# Side-chain changes in a minibinder against a fungal DNA repair protein

Target, a Sordariomycetes DNA repair protein or one domain of it: MTSTTPLEDAIRAKVMAAFNPQTLEIYNDSHLHSHHKAMQGSTSRETHFRLVITSDVFQSKMQPTRHRMVYALLRDEMAREGGIHALQLKTLTPEEEERQMLKKQKAAEAAEAEAQKTEETLPPQSTT

Starting binder, 63 residues: QDKEEILKEFTEFIRFMFEEFYENIGVENIERIFESIFIGEYEDEYIKEYARRVFKKLKKEFL

Predicted complex (target, then binder):
């Protein structure tokens, strides 16, 4: 079985082994710019990746160090001909991932409360 | 101050990126990678401004 995405496969394998992530999302965005040129036998257009990595290894580390850890891990994939040229990272601890999820939930609750507030904020009260 | 520590970390990151990857991905991609750090949880405009000054300085020194 031969992979048509060797860079993505390598990223997944290395990140799983080194960081044992709770969450790993890999997005190949290269196709958004050139319809199927990369599929015509060239991997040079598989050069745009976005990774979301949630792992305990990032505990107590600032973002620059977290990013350096990932780029160091993927040094070969970034340095080789036809390799990764644009690699965006979102690196989280499990606690930060949970906080991000709660922030989204609070935004959704605020939108619901705003709609409900329109219904309930018109009491027939006059105290002026 | 925590500012000094995080700026040291940005300096180490930026130097690492230039030393390891400049010849293969170029300065434009290194700058894009550097800016991607701020998409996440870094909301302190003071830290962002200092980090960008460090990037500009190291870019000059390296190139």

The site centres on a helical stretch of the target that carries Pro64, His67, Arg68, Tyr71, Arg75 and Met78, with Met62 in an adjoining loop and Ala86 to Gln88 on a strand. The binder meets it with two helices and a loop. All structures and outcomes here come from computational prediction of the interface, not from measurement. Each mutant is compared with its parent, the best design up to that point.

## 1. I6V and F10V

In the binder's first helix, Ile6 rests on target Met62 and Phe10 on target Pro64. Carrying both changes, the binder is predicted to attach less firmly. The mutant has no reliable placement, perhaps because the shorter valines leave this hydrophobic patch poorly covered.

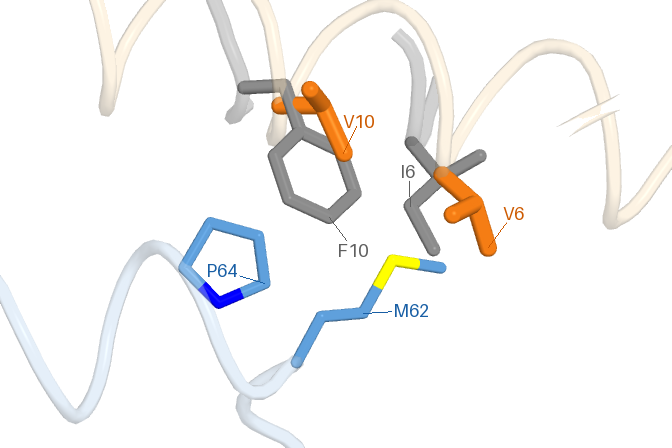
I6V and F10V beside target Met62 and Pro64, with old side chains gray, new ones orange and target residues blue. Throughout, dashed lines are the polar contacts of just the one model drawn; only those that persist from model to model count as bonds in the text.

## 2. I25M and E43Y

Binder Ile25, in the first helix, lies against target Met78, while Glu43 in the loop makes no lasting contact. This form is predicted to perform on a par with the parent and is not kept. Met25 preserves the Met78 contact. Tyr43 only grazes target Gln63 and Pro64, and binder Tyr42 leaves Gln63, so little seems to be gained overall.

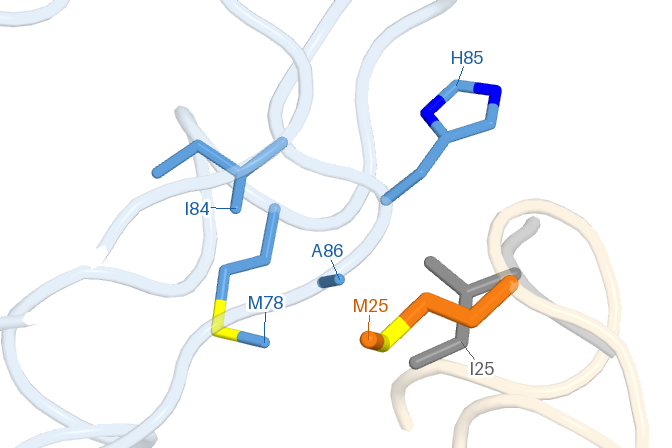
I25M with target Met78, Ile84, His85 and Ala86.

## 3. E20W and I33M

Binder Glu20, in the first helix, forms a salt bridge with target Arg75, and Ile33, in the second, touches target Tyr71. The pair is a large predicted loss for binding. No dependable arrangement emerges. Tryptophan cannot supply the negative charge, although Met33 may also contribute.

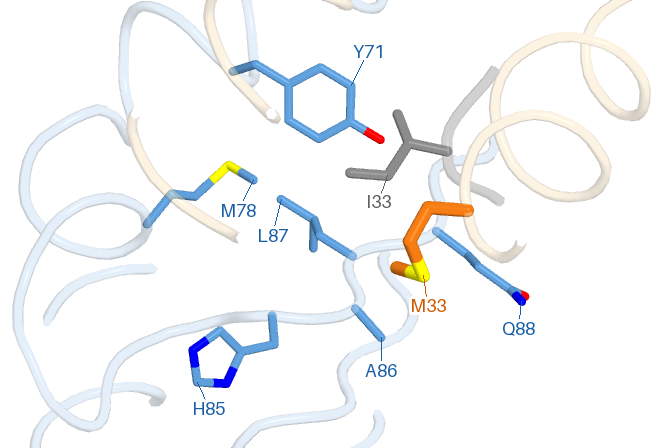
I33M, laid onto the parent's pose, near target Tyr71, Met78 and His85 to Gln88.

## 4. E5R and E20I

Binder Glu5, early in the first helix, leans on target Met62, and Glu20 pairs with target Arg75. With these changes, the binder is expected to attach far less firmly. Its position becomes uncertain. Removal of the Arg75 charge partner is again a plausible cause, but the charge reversal at position 5 cannot be excluded.

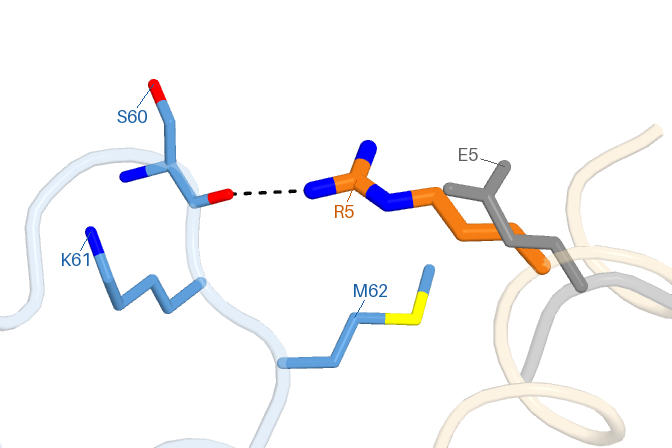
E5R beside target Ser60, Lys61 and Met62.

## 5. E9L

Binder Glu9, in the first helix, lies across target Met62 and Pro64 and hydrogen-bonds to Thr65. The E9L form is computed to perform worse than the parent. It cannot be placed with confidence. Leucine offers a nonpolar surface but no side-chain hydrogen bond, suggesting that the polar link helps to position the helix.

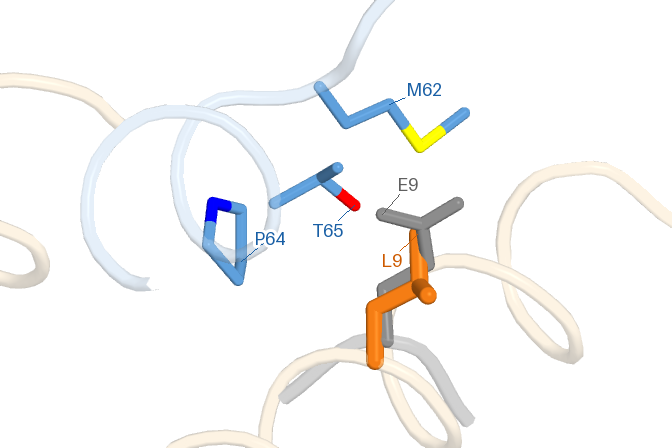
E9L with target Met62, Pro64 and Thr65.

## 6. E12Y

Binder Glu12, in the first helix, makes a salt bridge with target Arg68. E12Y is predicted to be about binding-neutral, and the parent stays. Tyr12 lies against Arg68 instead. Aromatic rings associate well with arginine, which may compensate for the lost charge pair.

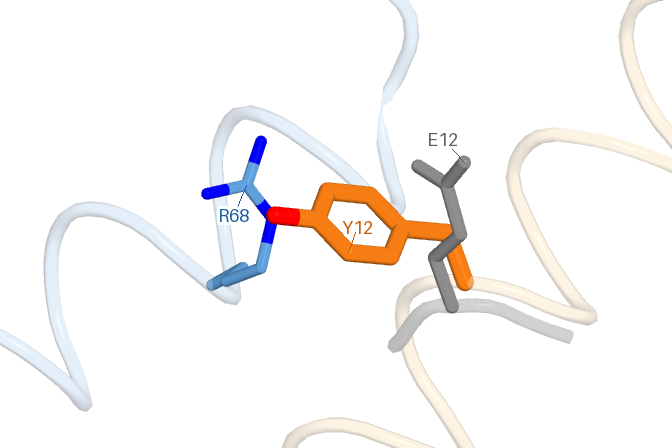
E12Y beside target Arg68.

## 7. F16W

Binder Phe16, midway along the first helix, sits against target Arg68, Tyr71 and Ala72. Carrying F16W, the binder is predicted to hold less firmly. The model finds no trustworthy fit, possibly because the larger indole ring crowds a space that suits phenylalanine.

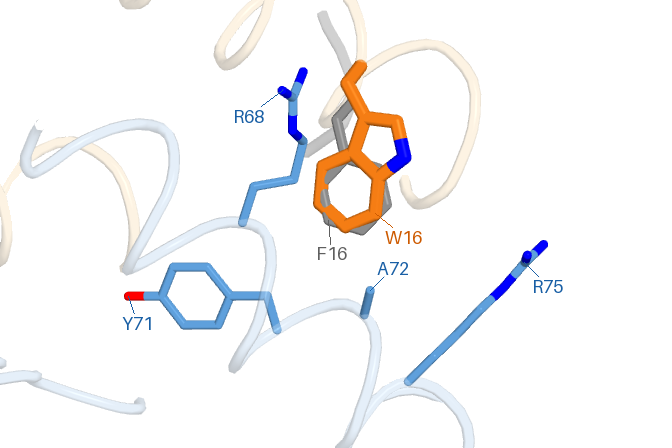
F16W among target Arg68, Tyr71, Ala72 and Arg75.

## 8. N24I

Binder Asn24, late in the first helix, touches target Ala79 and hydrogen-bonds to its backbone. The N24I form is predicted to outperform the parent and replaces it. Ile24 gives up the hydrogen bond but contacts both Ala79 and Arg75. Nonpolar contact with the alanine and the arginine's aliphatic stem is probably worth more than a bond that water can also supply.

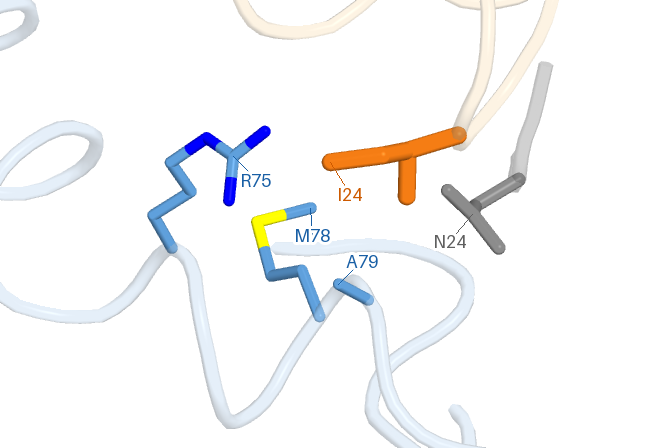
N24I with target Arg75, Met78 and Ala79.

## 9. R32F and I37S

In the second helix, binder Arg32 brushes target Ala86 and Ile37 rests on target His67. Together the changes are roughly neutral for predicted binding and are not adopted. Phe32 reaches target His33, Ala86 and Gln88, while Ser37 touches Gln88 and hydrogen-bonds to the Leu89 backbone. These additions may simply offset the lost His67 contact.

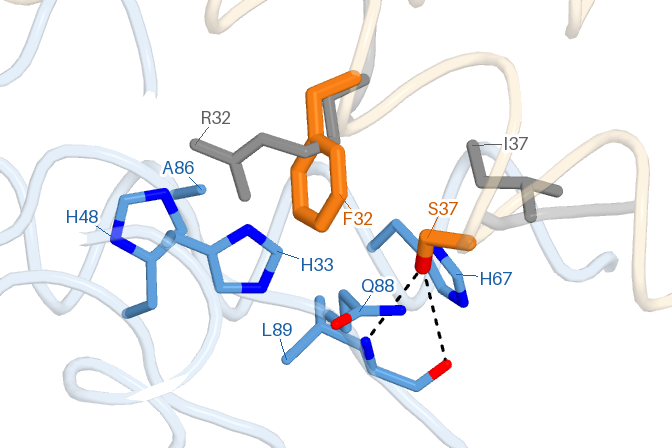
I37S and R32F, with the parent laid onto the new pose, near target His33, His48, His67, Ala86, Gln88 and Leu89.

## 10. F13Y and I33A

In the parent, first-helix Phe13 contacts target Pro64, His67 and Arg68, and Ile33 meets target Tyr71. With both changes, the binder is expected to attach far more firmly, and this mutant becomes the parent. Both new residues keep their predecessors' partners. Binder Ile24 and Ile25 gain contact with target Met78, while Phe16 loses Tyr71. The smaller alanine might let the helices settle more closely, but the contacts do not clearly explain the gain, and neither change is tested alone.

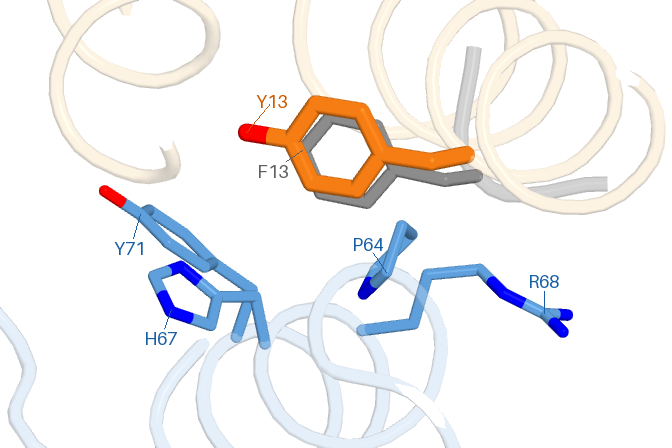
F13Y with target Pro64, His67, Arg68 and Tyr71.

## 11. E20L and S36A

Binder Glu20 still pairs with target Arg75, and Ser36, in the second helix, skims target His67. This form is predicted to perform far worse than the parent. Its binding mode is unresolved. Since Ser36 contributes little contact, the missing salt bridge is the likelier cause.

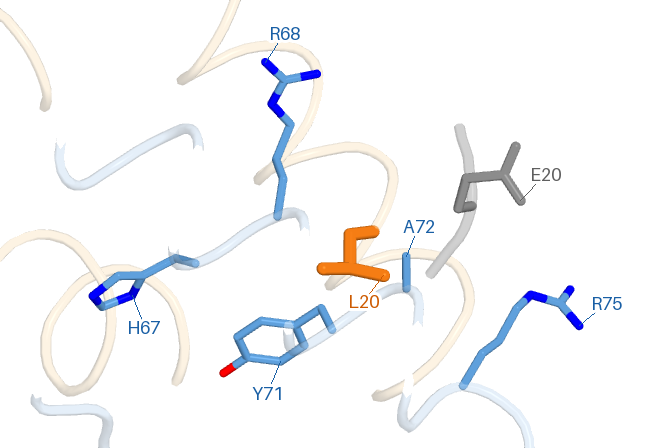
E20L, laid onto the parent's pose, with target His67, Arg68, Tyr71, Ala72 and Arg75.

## 12. F16M and Y42M

Binder Phe16 covers target Arg68 and Ala72, and Tyr42 in the loop touches target Gln63. The two changes are a large computed loss for binding. The mutant finds no well-defined position. Flexible methionines may be poor substitutes for flat, rigid rings at either site.

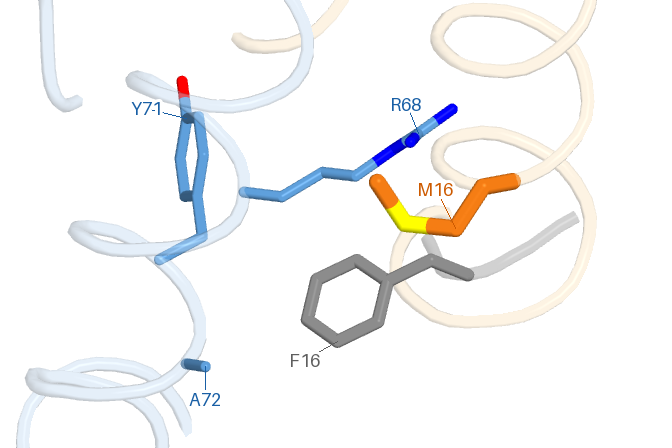
F16M beside target Arg68, Tyr71 and Ala72.

## 13. Y13Q and F21Y

In the first helix, binder Tyr13 lies on target Pro64, His67 and Arg68, and Phe21 on target Tyr71, Arg75 and Met78. Carrying this pair, the binder is predicted to attach far less firmly. No reliable complex results. Glutamine removes a central ring and Tyr21 brings a hydroxyl to a largely nonpolar patch; either could be responsible.

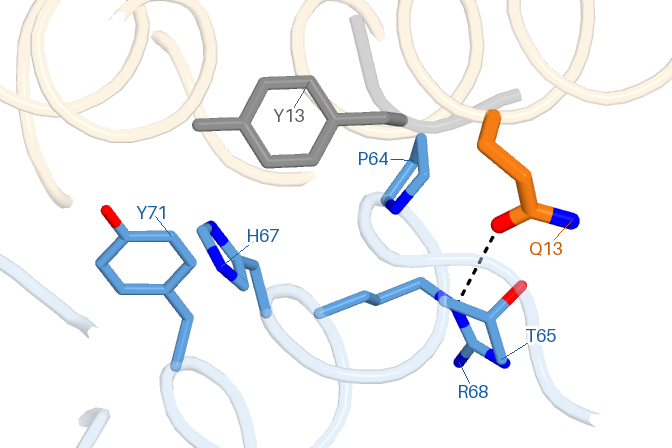
Y13Q with target Pro64, Thr65, His67, Arg68 and Tyr71.

## 14. E12Q and F21W

Binder Glu12 pairs with target Arg68, and Phe21 sits among target Tyr71, Arg75 and Met78. The modelled performance of this form is far below the parent's. Gln12 scarcely reaches Arg68. Trp21 keeps the same partners, but the binder shifts, parting its Phe16 from target Ala72 and its Ile24 from Met78. The bulkier ring may displace the helix, while glutamine offers Arg68 neither a charge nor a ring.

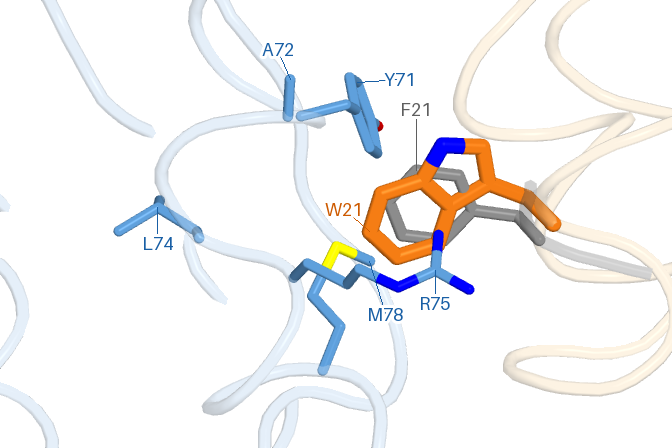
F21W among target Tyr71, Ala72, Leu74, Arg75 and Met78.

## 15. Y13F and S36K

Binder Tyr13 contacts target Pro64, His67 and Arg68, while Ser36 only grazes His67. The pair is a predicted gain for binding and is carried forward. The restored Phe13 adds target Tyr71 to its partners, and Lys36 reaches target Gln88. Binder Phe16 regains Tyr71, Ile37 picks up Pro64 and Glu41 meets Gln63. The broader interface probably accounts for the gain, though the two changes are not separated. The Tyr13 hydroxyl is evidently dispensable here.

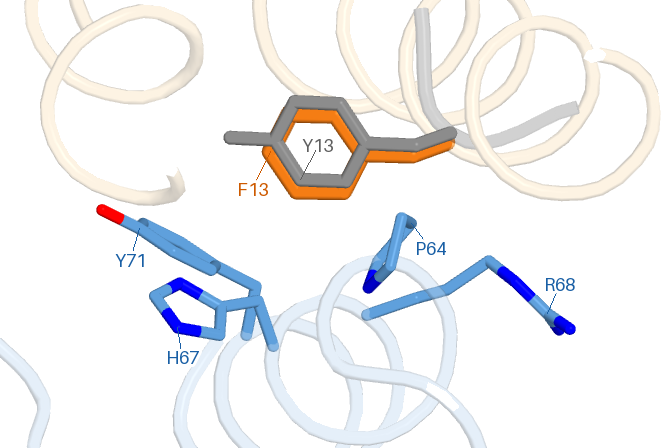
Y13F with target Pro64, His67, Arg68 and Tyr71.

## 16. I37N and I39L

Binder Ile37 now rests on target Gln63, Pro64 and His67, and Ile39 in the loop brushes target Gln88. With these changes, the binder is expected to hold far less firmly. Asn37 touches target His67 and Gln88 and hydrogen-bonds to Tyr71 and the backbone of Leu87 and Leu89. It leaves Gln63 and Pro64, however, while Leu39 makes no stable contact and binder Ala33 loses Tyr71. The new polar bonds apparently fail to repay the lost packing.

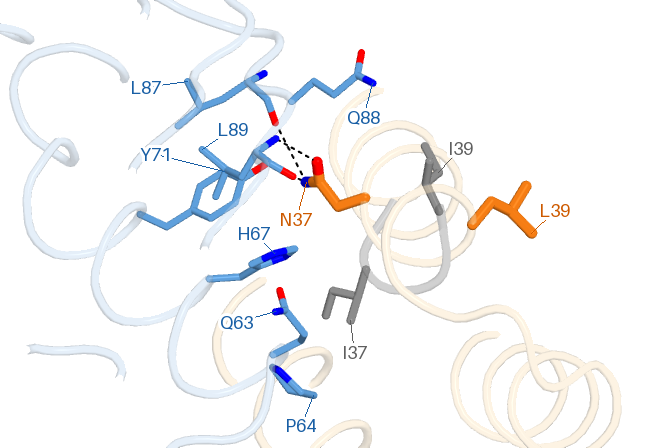
I37N and I39L near target Gln63, Pro64, His67, Tyr71 and Leu87 to Leu89.

## 17. E20Q and I37S

Binder Glu20 pairs with target Arg75, and Ile37 lies on target Gln63, Pro64 and His67. This form is predicted to perform far worse than the parent. Gln20 only skims Arg75, Ser37 makes marginal contact with target His67, Leu87 and Leu89, and binder Ala33 loses Tyr71. Glutamine keeps the shape of glutamate, which points to the lost charge. Ser37 may also cost more here than it did alongside Phe32.

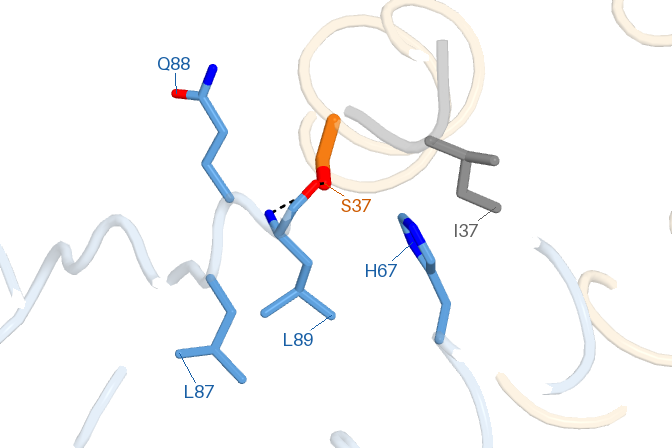
I37S, with the parent laid onto the new pose, near target His67, Leu87, Gln88 and Leu89.

## The best design

Mutant 15 is the best overall: QDKEEILKEFTEFIRFMFEEFYEIIGVENIERAFEKIFIGEYEDEYIKEYARRVFKKLKKEFL

It differs from the start by N24I, I33A and S36K. It is predicted to bind far better, and its interface is modelled with confidence.

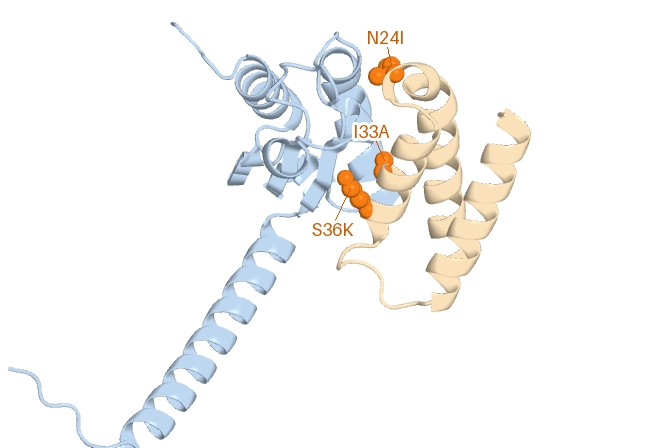
The final complex, with the target pale blue, the binder pale orange and side chains that differ from the start as orange spheres.

## What the target asks of a binder

The predictions favor a hydrophobic helical face running from target Met62 and Pro64, across Tyr71, to Met78 and Ala79. Binder Ile6 and Phe10 cover one end, and Ile24, the only improvement traced to a single change, covers the other with Ile25. Between them lie Met17 and rings at 13, 16 and 21. Position 13 accepts phenylalanine or tyrosine, whereas no substitute tried matches phenylalanine at 16 or 21.

Polar contacts flank this face. Glu9 is favored opposite target Thr65, and Glu20 opposite Arg75: every mutant lacking Glu20 fares far worse, although each carries a second change. Opposite Arg68, position 12 accepts glutamate or tyrosine. In the second helix, the favored combination is a small Ala33 against target Tyr71, a long Lys36 reaching Gln88, and a nonpolar Ile37 over Pro64 and His67.

The predictions argue against shrinking positions 6 and 10 together, placing tryptophan at 16 or 21, removing the acids at 9 or 20, and trading the packing of Ile37 for hydrogen bonds alone.